# Side-chain swaps in a nanobody against a Q55878-like protein

The target is a protein from Cyanophyceae similar to Q55878, or possibly one domain of it.

Target sequence: MQTKPLESNTTNLIKLRSSQPESLKAMIQTDLNNRLRDLESGLQKTQARLKQFETQYQWSTEQFVDLFTNDQLQHSEDFDEWLGESWMLDKIQQKIAIIKEIEFVD

Starting nanobody (VHH), numbered sequentially along the chain: QVQLVESGGGMVQPGGSLRLSCAASGFTLDIIMLSWVRRAPGKGPEWVSTIIVYRNAISYADSVKGRFTISRDNAKNTLYLQMNSLKPEDTALYYCTALIFYEEGGQFHLRYYWGQGTQVTVSS

Folding the sequences together gives this model.
Amino acid sequence: MQTKPLESNTTNLIKLRSSQPESLKAMIQTDLNNRLRDLESGLQKTQARLKQFETQYQWSTEQFVDLFTNDQLQHSEDFDEWLGESWMLDKIQQKIAIIKEIEFVD
Amino acid sequence: QVQLVESGGGMVQPGGSLRLSCAASGFTLDIIMLSWVRRAPGKGPEWVSTIIVYRNAISYADSVKGRFTISRDNAKNTLYLQMNSLKPEDTALYYCTALIFYEEGGQFHLRYYWGQGTQVTVSS
């Protein structure tokens, strides 16, 4: 019995069988477009919040993450939120990349 | 529903040790940070220690460095705090907290969750 590797979903084909394949494709494309629009909205919000922190503390987010994860900063609500927003940025970018690389093939 | 349940508190003499546990349940959600926070009698909350889960990065308040060790069990999302060389000043109600990411209705959220706390009393 073989298990499906997680990496194969980012570089391989997924095959779908349907009695109404053009209708299914249209439904999938609509949902992917709606999801992409939501992700791009979330990206914009997260980027804006990160910029607010960077302006307030005069560090780049990269500098902040380095200091915070190396135990060089005392914890605060701001710093916890800043780290959370940087994590969200990465996750949102990954999801956008997955959707944008999709090709419907023959 | 996310729930955090602390255990392992008790009474101990100065210089003694205790190990606190925090069992996290009710989620397949992404946990960003797990922390210990304490509240001494008549005082506000004091941050004790954090593990940043996705980086496995650990930090401690200056008052506990060298005496306390935070760790977690990856298999069960259980957080631990090993407390050695305990002092009367460590007497407090100890809370487990989690910063959690989730998606709802196409929107992204960060939320803190708090347990009910476990009492640690250090006295002669």

The structures and binding effects described here are all predictions, not measurements.

## Mutant 1

The binder swaps p.Met33Leu in CDR1 and p.Arg55Asp in CDR2 leave its predicted hold on the target tighter than that of the starting design. Leu33 rests against target Asp80 and Leu83, as methionine does, while Asp55 only grazes target Thr69, against which arginine packs. Binder Thr50 and Ser59 lose their contacts with target His75. Since no new contact appears, the gain has no evident structural explanation. This mutant becomes the reference, the design on which further swaps are made and against which they are judged.

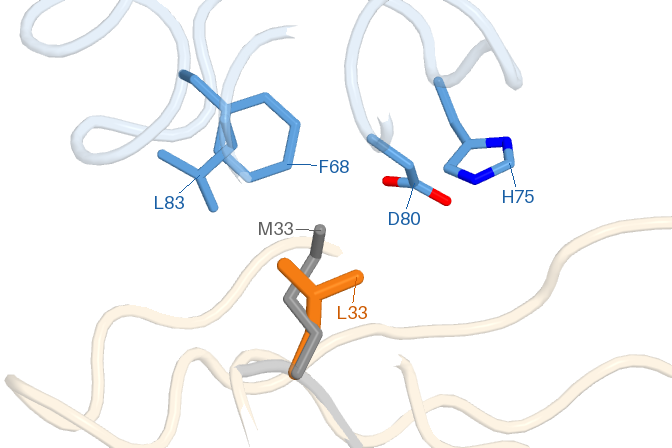
The p.Met33Leu swap, with the old side chain in gray, the new one in orange, and target Phe68, His75, Asp80 and Leu83 in blue. The close-ups each come from a single predicted structure, whose polar contacts are dashed; the text follows the consensus of the predictions, so the two can differ.

## Mutant 2

With p.His109Tyr, p.Leu110Phe and p.Tyr112Asp in CDR3, the modelled interaction suffers. Binder position 109 stays peripheral, and Phe110 keeps the contacts of leucine while adding target Glu81. Asp112, however, replaces tyrosine's hydrogen bond and packing at target Asp80 with a nearby negative charge, and binder Leu33 also loses touch with that aspartate. Repulsion between the carboxylates is a likely cause, though the other swaps may contribute. The reference stands.

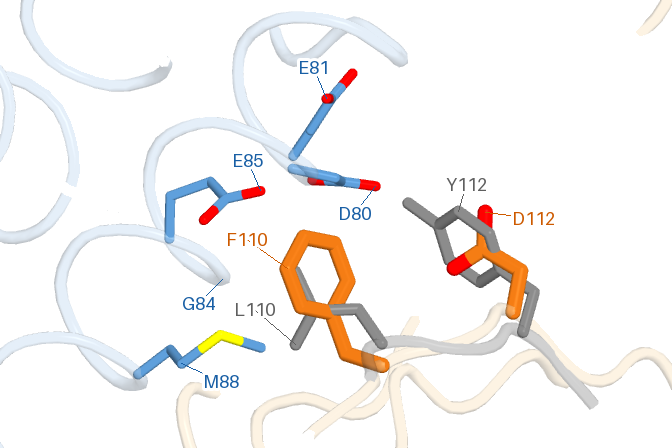
The p.Leu110Phe and p.Tyr112Asp swaps beside target Asp80, Glu81, Gly84, Glu85 and Met88.

## Mutant 3

For p.Tyr54Arg with p.Tyr112Arg, the computed verdict is a gain. In CDR2, Arg54 preserves tyrosine's contact with target Trp87 and adds a salt bridge to target Asp90. In CDR3, Arg112 exchanges the hydrogen bond and packing at target Asp80 for a salt bridge. Binder Ile32 gains target Leu83, while binder Phe101 loses target Trp87. Matching these acidic sites with positive charge plausibly explains the improvement, and both arginines enter the reference.

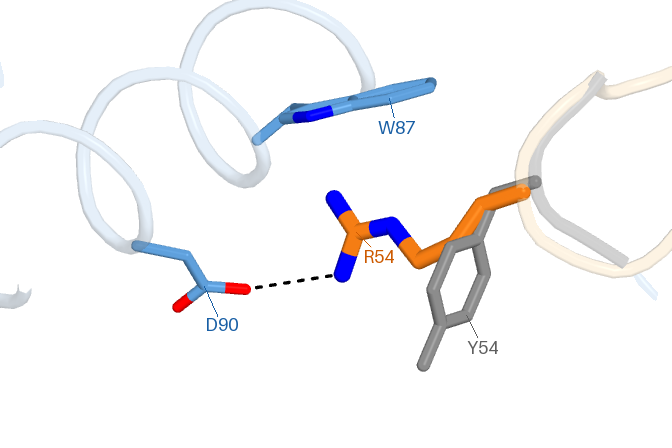
The p.Tyr54Arg swap with target Trp87 and Asp90.

## Mutant 4

Together, p.Asp30Glu and p.Phe101Ile leave the binder's predicted hold about as it was. The longer Glu30 in CDR1 forms a salt bridge with target Lys91, which aspartate scarcely reaches. Ile101 in CDR3 retains phenylalanine's contacts with target Met88 and Lys91 and adds Trp87. These additions bring no clear benefit, and neither swap is kept.

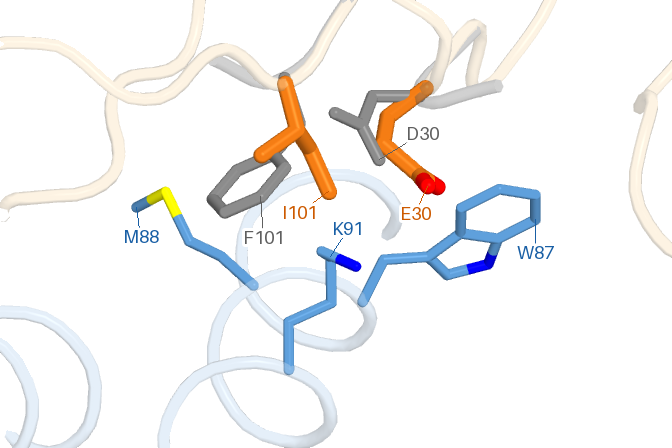
The p.Phe101Ile and p.Asp30Glu swaps near target Trp87, Met88 and Lys91.

## Mutant 5

The interaction between the target and the mutant carrying p.Leu99Glu and p.Glu103Arg is predicted to suffer. Both sites lie in CDR3. Glu99 still lies against target Asp80, but presents an acid where leucine offers hydrocarbon. The reversal at binder position 103 turns a salt bridge with target Arg35 into an encounter between positive charges. Either mismatch could account for the loss, and the reference is retained.

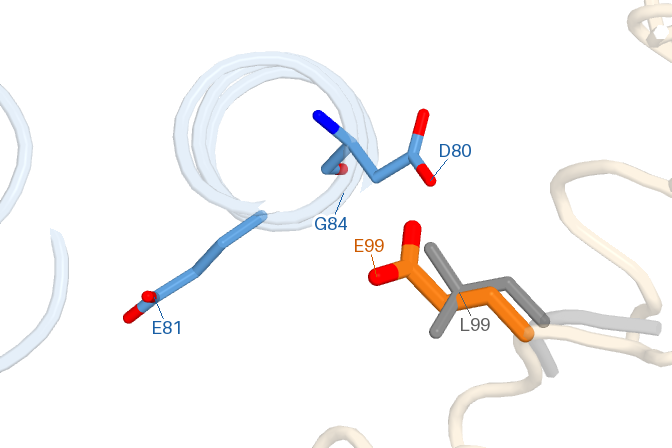
The p.Leu99Glu swap alongside target Asp80, Glu81 and Gly84.

## Mutant 6

For p.Leu33Ile, p.Ala57Val and p.Phe101Leu, the predicted verdict is neutral. Ile33 keeps target Asp80 and adds Leu83, Val57 stays on target Thr69, and Leu101 stays on target Met88 and Lys91. Elsewhere, binder Ser59 and Lys65 lose their contacts with target Asp71. These exchanges among nonpolar residues appear to be tolerated, although small effects could be cancelling. None is carried forward.

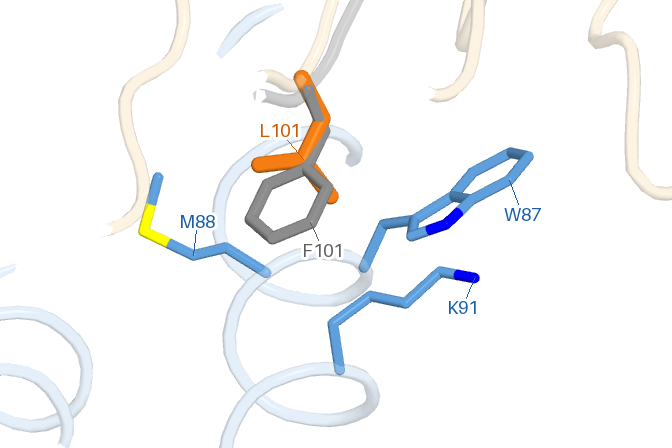
The p.Phe101Leu swap with target Trp87, Met88 and Lys91.

## Mutant 7

The CDR2 swaps p.Ile58Tyr and p.Ser59Asp leave the modelled hold looser. Tyr58, like isoleucine, only brushes target Asp71. Asp59 sits against that same residue, bringing a negative charge where serine is neutral, and the salt bridge from binder framework Lys65 to Asp71 disappears. Crowding an acid with another acid probably costs more than a new contact between binder Asp55 and target Thr69 returns. The reference is unchanged.

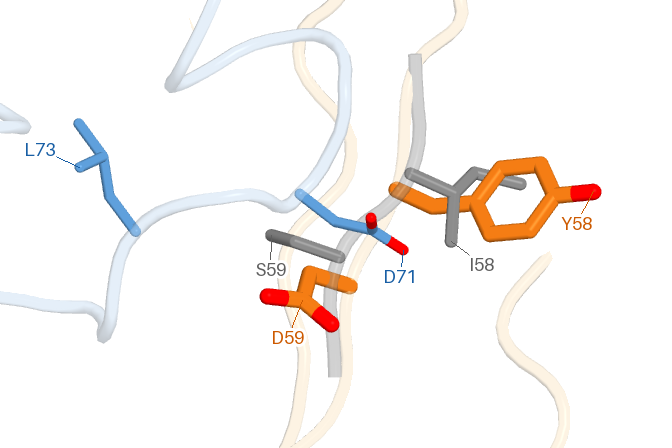
The p.Ser59Asp and p.Ile58Tyr swaps near target Asp71 and Leu73.

## Mutant 8

With p.Asp30Ser, p.Leu33Glu and p.Phe101Arg, the predicted interaction suffers severely. The mutant cannot be placed reliably on the target, so its contacts are unknown. In the reference, binder Asp30 grazes target Lys91, Leu33 meets target Asp80, and Phe101 meets target Met88 and Lys91. That arrangement would put both Glu33 and Arg101 near charges of their own sign, a possible reason for the loss. The swaps are discarded.

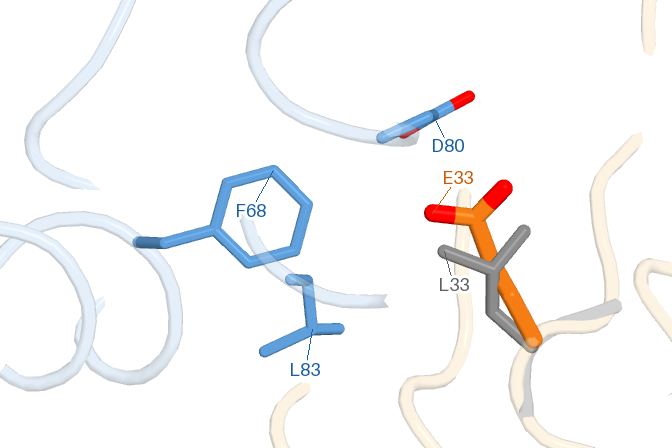
The p.Leu33Glu swap, with the mutant superimposed on the reference pose, beside target Phe68, Asp80 and Leu83.

## Mutant 9

For p.Ala57Ser, p.Ile58Lys and p.Phe101Ile, the computed verdict is a gain. Ser57 keeps alanine's contact with target Thr69. Lys58 remains at the margin of target Asp71, although its charge may attract that acid from a distance. Ile101 adds target Trp87 to Met88 and Lys91. Binder Gln107 gains a hydrogen bond to the backbone of target Asp38, while binder Phe108 leaves target Leu39. Ile101 also occurs in the neutral mutant 4, so the credit stays with the combination, which becomes the reference.

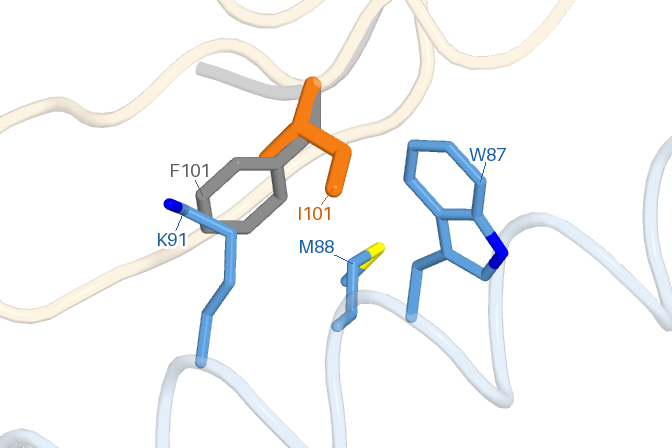
The p.Phe101Ile swap beside target Trp87, Met88 and Lys91.

## Mutant 10

Introducing p.Ile32His and p.Arg112Lys leaves the predicted hold looser. In CDR1, Ile32 spans target Leu83, Gly84 and Trp87, whereas histidine retains only Trp87. Lys112 preserves the salt bridge to target Asp80 and adds one to Glu77, but binder Arg54 loses its bridge to target Asp90. Poorer coverage of the nonpolar patch and the lost bridge may outweigh the new ion pair. Neither swap is adopted.

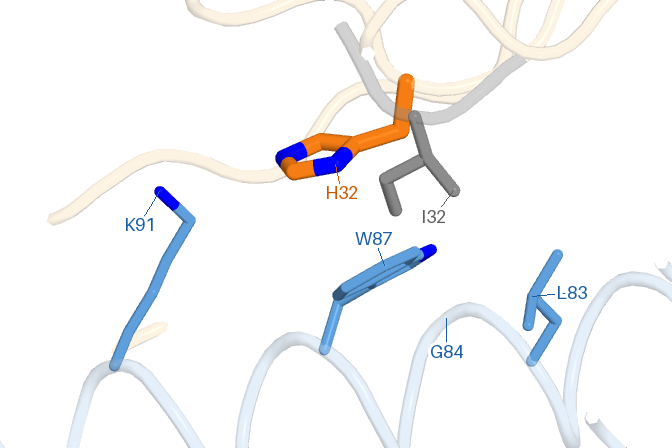
The p.Ile32His swap with target Leu83, Gly84, Trp87 and Lys91.

## Mutant 11

The target's interaction with the mutant bearing p.Arg54Glu and p.Phe108Val is expected to suffer. Glu54 still touches target Trp87 but cannot form arginine's salt bridge with Asp90. In CDR3, Phe108 lies across target Met88, Lys91, Ile92 and Lys95, while the smaller valine reaches only Met88 and Ile92. Lost charge pairing and reduced packing are both plausible causes. The reference stands.

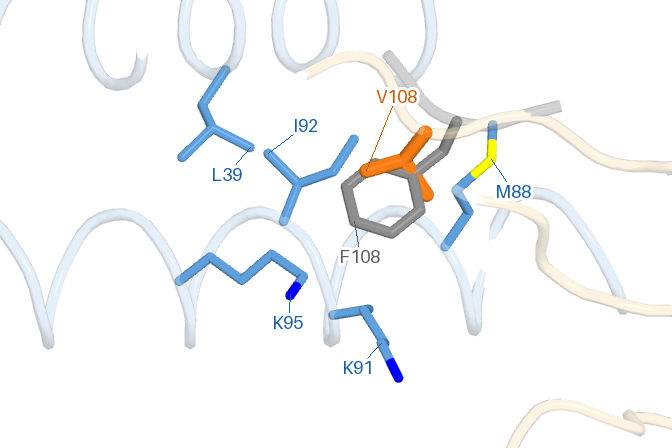
The p.Phe108Val swap among target Leu39, Met88, Lys91, Ile92 and Lys95.

## Mutant 12

For p.Ile32Trp, p.Arg54Tyr and p.Ser59Lys, the predicted verdict is a large loss. Trp32 meets the same target residues as isoleucine with much more bulk. Tyr54 has no stable partner, giving up target Trp87 and Asp90. Lys59 turns serine's contact with target Asp71 into a salt bridge and hydrogen-bonds to the backbone of target Phe68, yet binder Asp30, Ile52 and Ser57 all lose contacts. Because Tyr54 does reach target Trp87 in the starting design, the large Trp32 may be displacing its neighbours. The swaps are dropped.

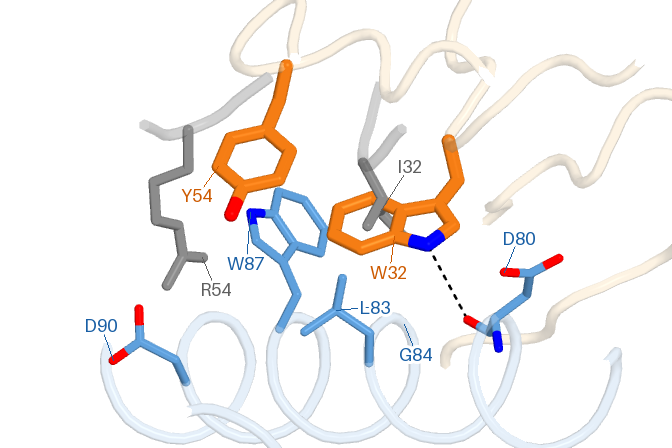
The p.Ile32Trp and p.Arg54Tyr swaps with target Asp80, Leu83, Gly84, Trp87 and Asp90.

## Mutant 13

The pair p.Ser59Thr and p.Ile101Val leaves the computed hold essentially as it was. Thr59 keeps a small hydroxyl-bearing side chain against target Asp71. The shorter Val101 retains target Met88 but releases Trp87 and Lys91, suggesting that those contacts matter little from this position. The reference is kept.

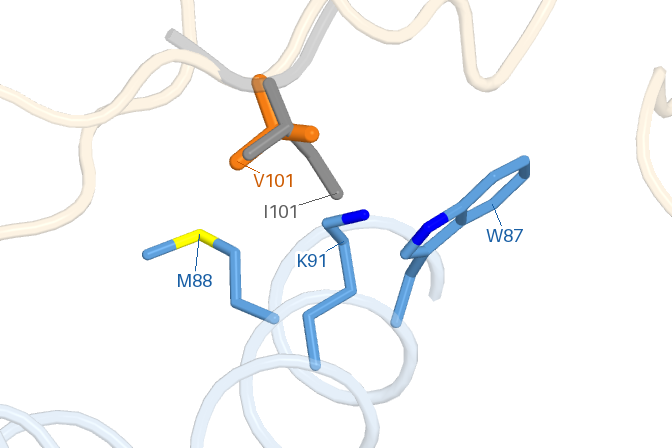
The p.Ile101Val swap near target Trp87, Met88 and Lys91.

## Mutant 14

With p.Leu33Lys, p.Gly106Phe and p.Phe108Met, the modelled interaction suffers greatly. Lys33 supplements leucine's packing with a salt bridge to target Asp80 and a hydrogen bond to target His75. Phe106 settles against target Arg35 and Asp38, where glycine makes little contact. However, Met108 gives up target Met88, binder Ile32 loses target Gly84, and binder Leu110 loses target Glu85. The new contacts may come at the expense of more valuable packing along the target helix. No swap is retained.

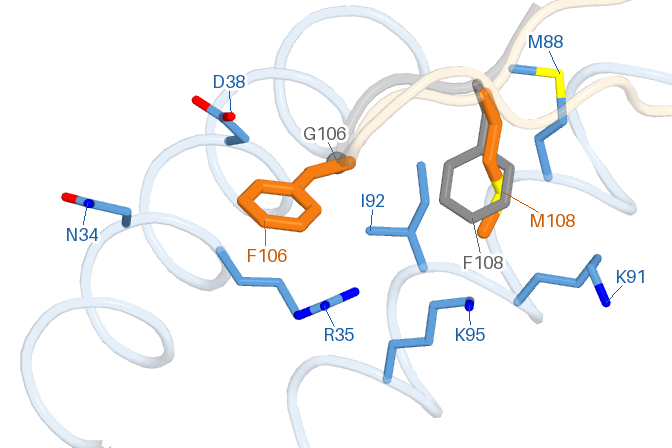
The p.Phe108Met and p.Gly106Phe swaps with target residues including Arg35, Asp38, Met88, Ile92 and Lys95.

## Mutant 15

For p.Ile52Glu, p.Arg54Asn and p.Leu110Tyr, the computed verdict is a large loss. Glu52 in CDR2 keeps target Leu83 and hydrogen-bonds to Trp87, but abandons isoleucine's contacts with target Phe68 and Thr69. Asn54 stays on target Trp87 without the bridge to Asp90, and Tyr110 has the same partners as leucine. A charge in a largely nonpolar site and a missing ion pair are the likeliest liabilities. The reference remains.

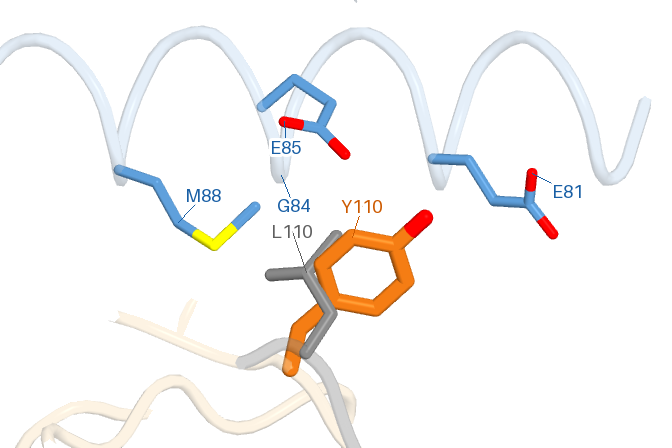
The p.Leu110Tyr swap beside target Glu81, Gly84, Glu85 and Met88.

## Mutant 16

Combining p.Leu33Tyr and p.Gly105Ala leaves the predicted hold far looser. Ala105 in CDR3 just reaches target Asp38, whereas glycine has no consistent partner. Tyr33 stays against target Asp80 and adds a hydrogen bond to it, but binder Ile32, Leu99 and Ile101 lose target Gly84, Asp80 and Lys91, respectively. The ring may wedge the surfaces apart, or removing glycine may restrict the loop. Neither swap is kept.

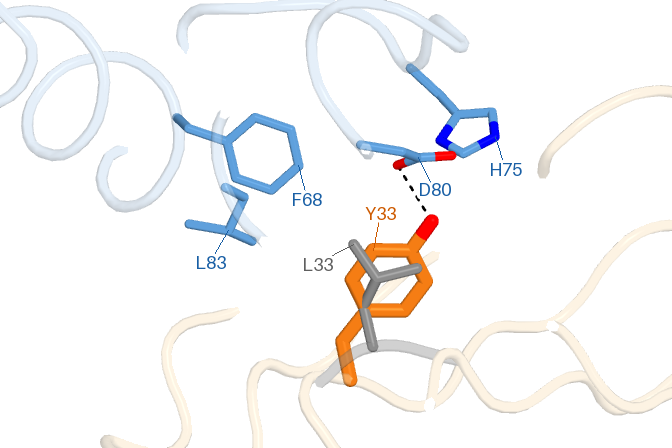
The p.Leu33Tyr swap with target Phe68, His75, Asp80 and Leu83.

## The resulting design

The best design overall is mutant 9, which is predicted to bind far better than the starting nanobody. It carries p.Met33Leu, p.Tyr54Arg, p.Arg55Asp, p.Ala57Ser, p.Ile58Lys, p.Phe101Ile and p.Tyr112Arg.

Final sequence: QVQLVESGGGMVQPGGSLRLSCAASGFTLDIILLSWVRRAPGKGPEWVSTIIVRDNSKSYADSVKGRFTISRDNAKNTLYLQMNSLKPEDTALYYCTALIIYEEGGQFHLRRYWGQGTQVTVSS

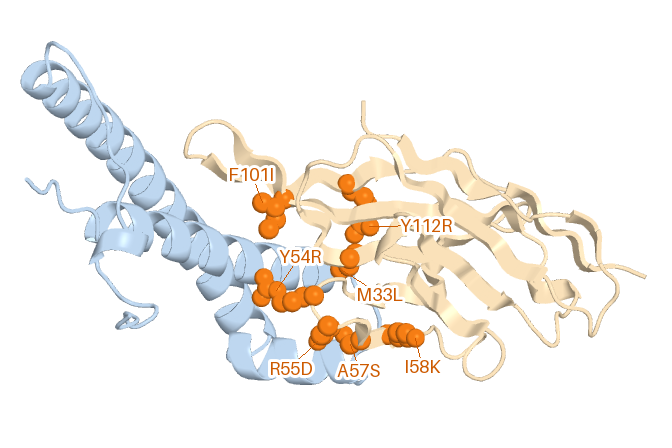
The whole final complex, with the target in pale blue, the binder in pale orange and the side chains that differ from the start as orange spheres.

## What this target wants from a binder

Every mutant combines swaps, so preferences at single positions are inferences. The predictions favor close nonpolar packing along the target's helical surface from Asp80 to Lys95. On the binder, Ile32 covers target Leu83, Gly84 and Trp87, Ile52 reaches from target Leu83 to Phe68, Leu110 lies over target Gly84 and Met88, and aromatic Phe108 extends to target Ile92 and Lys95. Binder position 33 suits leucine or isoleucine, while position 101 accepts several hydrophobic side chains.

Around this packing, the predictions favor complementary charges: binder Arg54 with target Asp90, Arg112 with target Asp80, and Glu103 with target Arg35 and Lys95. A small, neutral serine or threonine suits binder position 59, beside target Asp71.

The predictions disfavor designs with acids at binder positions 52, 54, 59, 99 or 112, arginine at 101 or 103, rings at 32 or 110, or valine or methionine at 108. Every mutant with a charged or aromatic residue at position 33 fares far worse, even when that residue gains a polar bond. An added salt bridge or hydrogen bond is not expected to make up for disturbing the packing around it.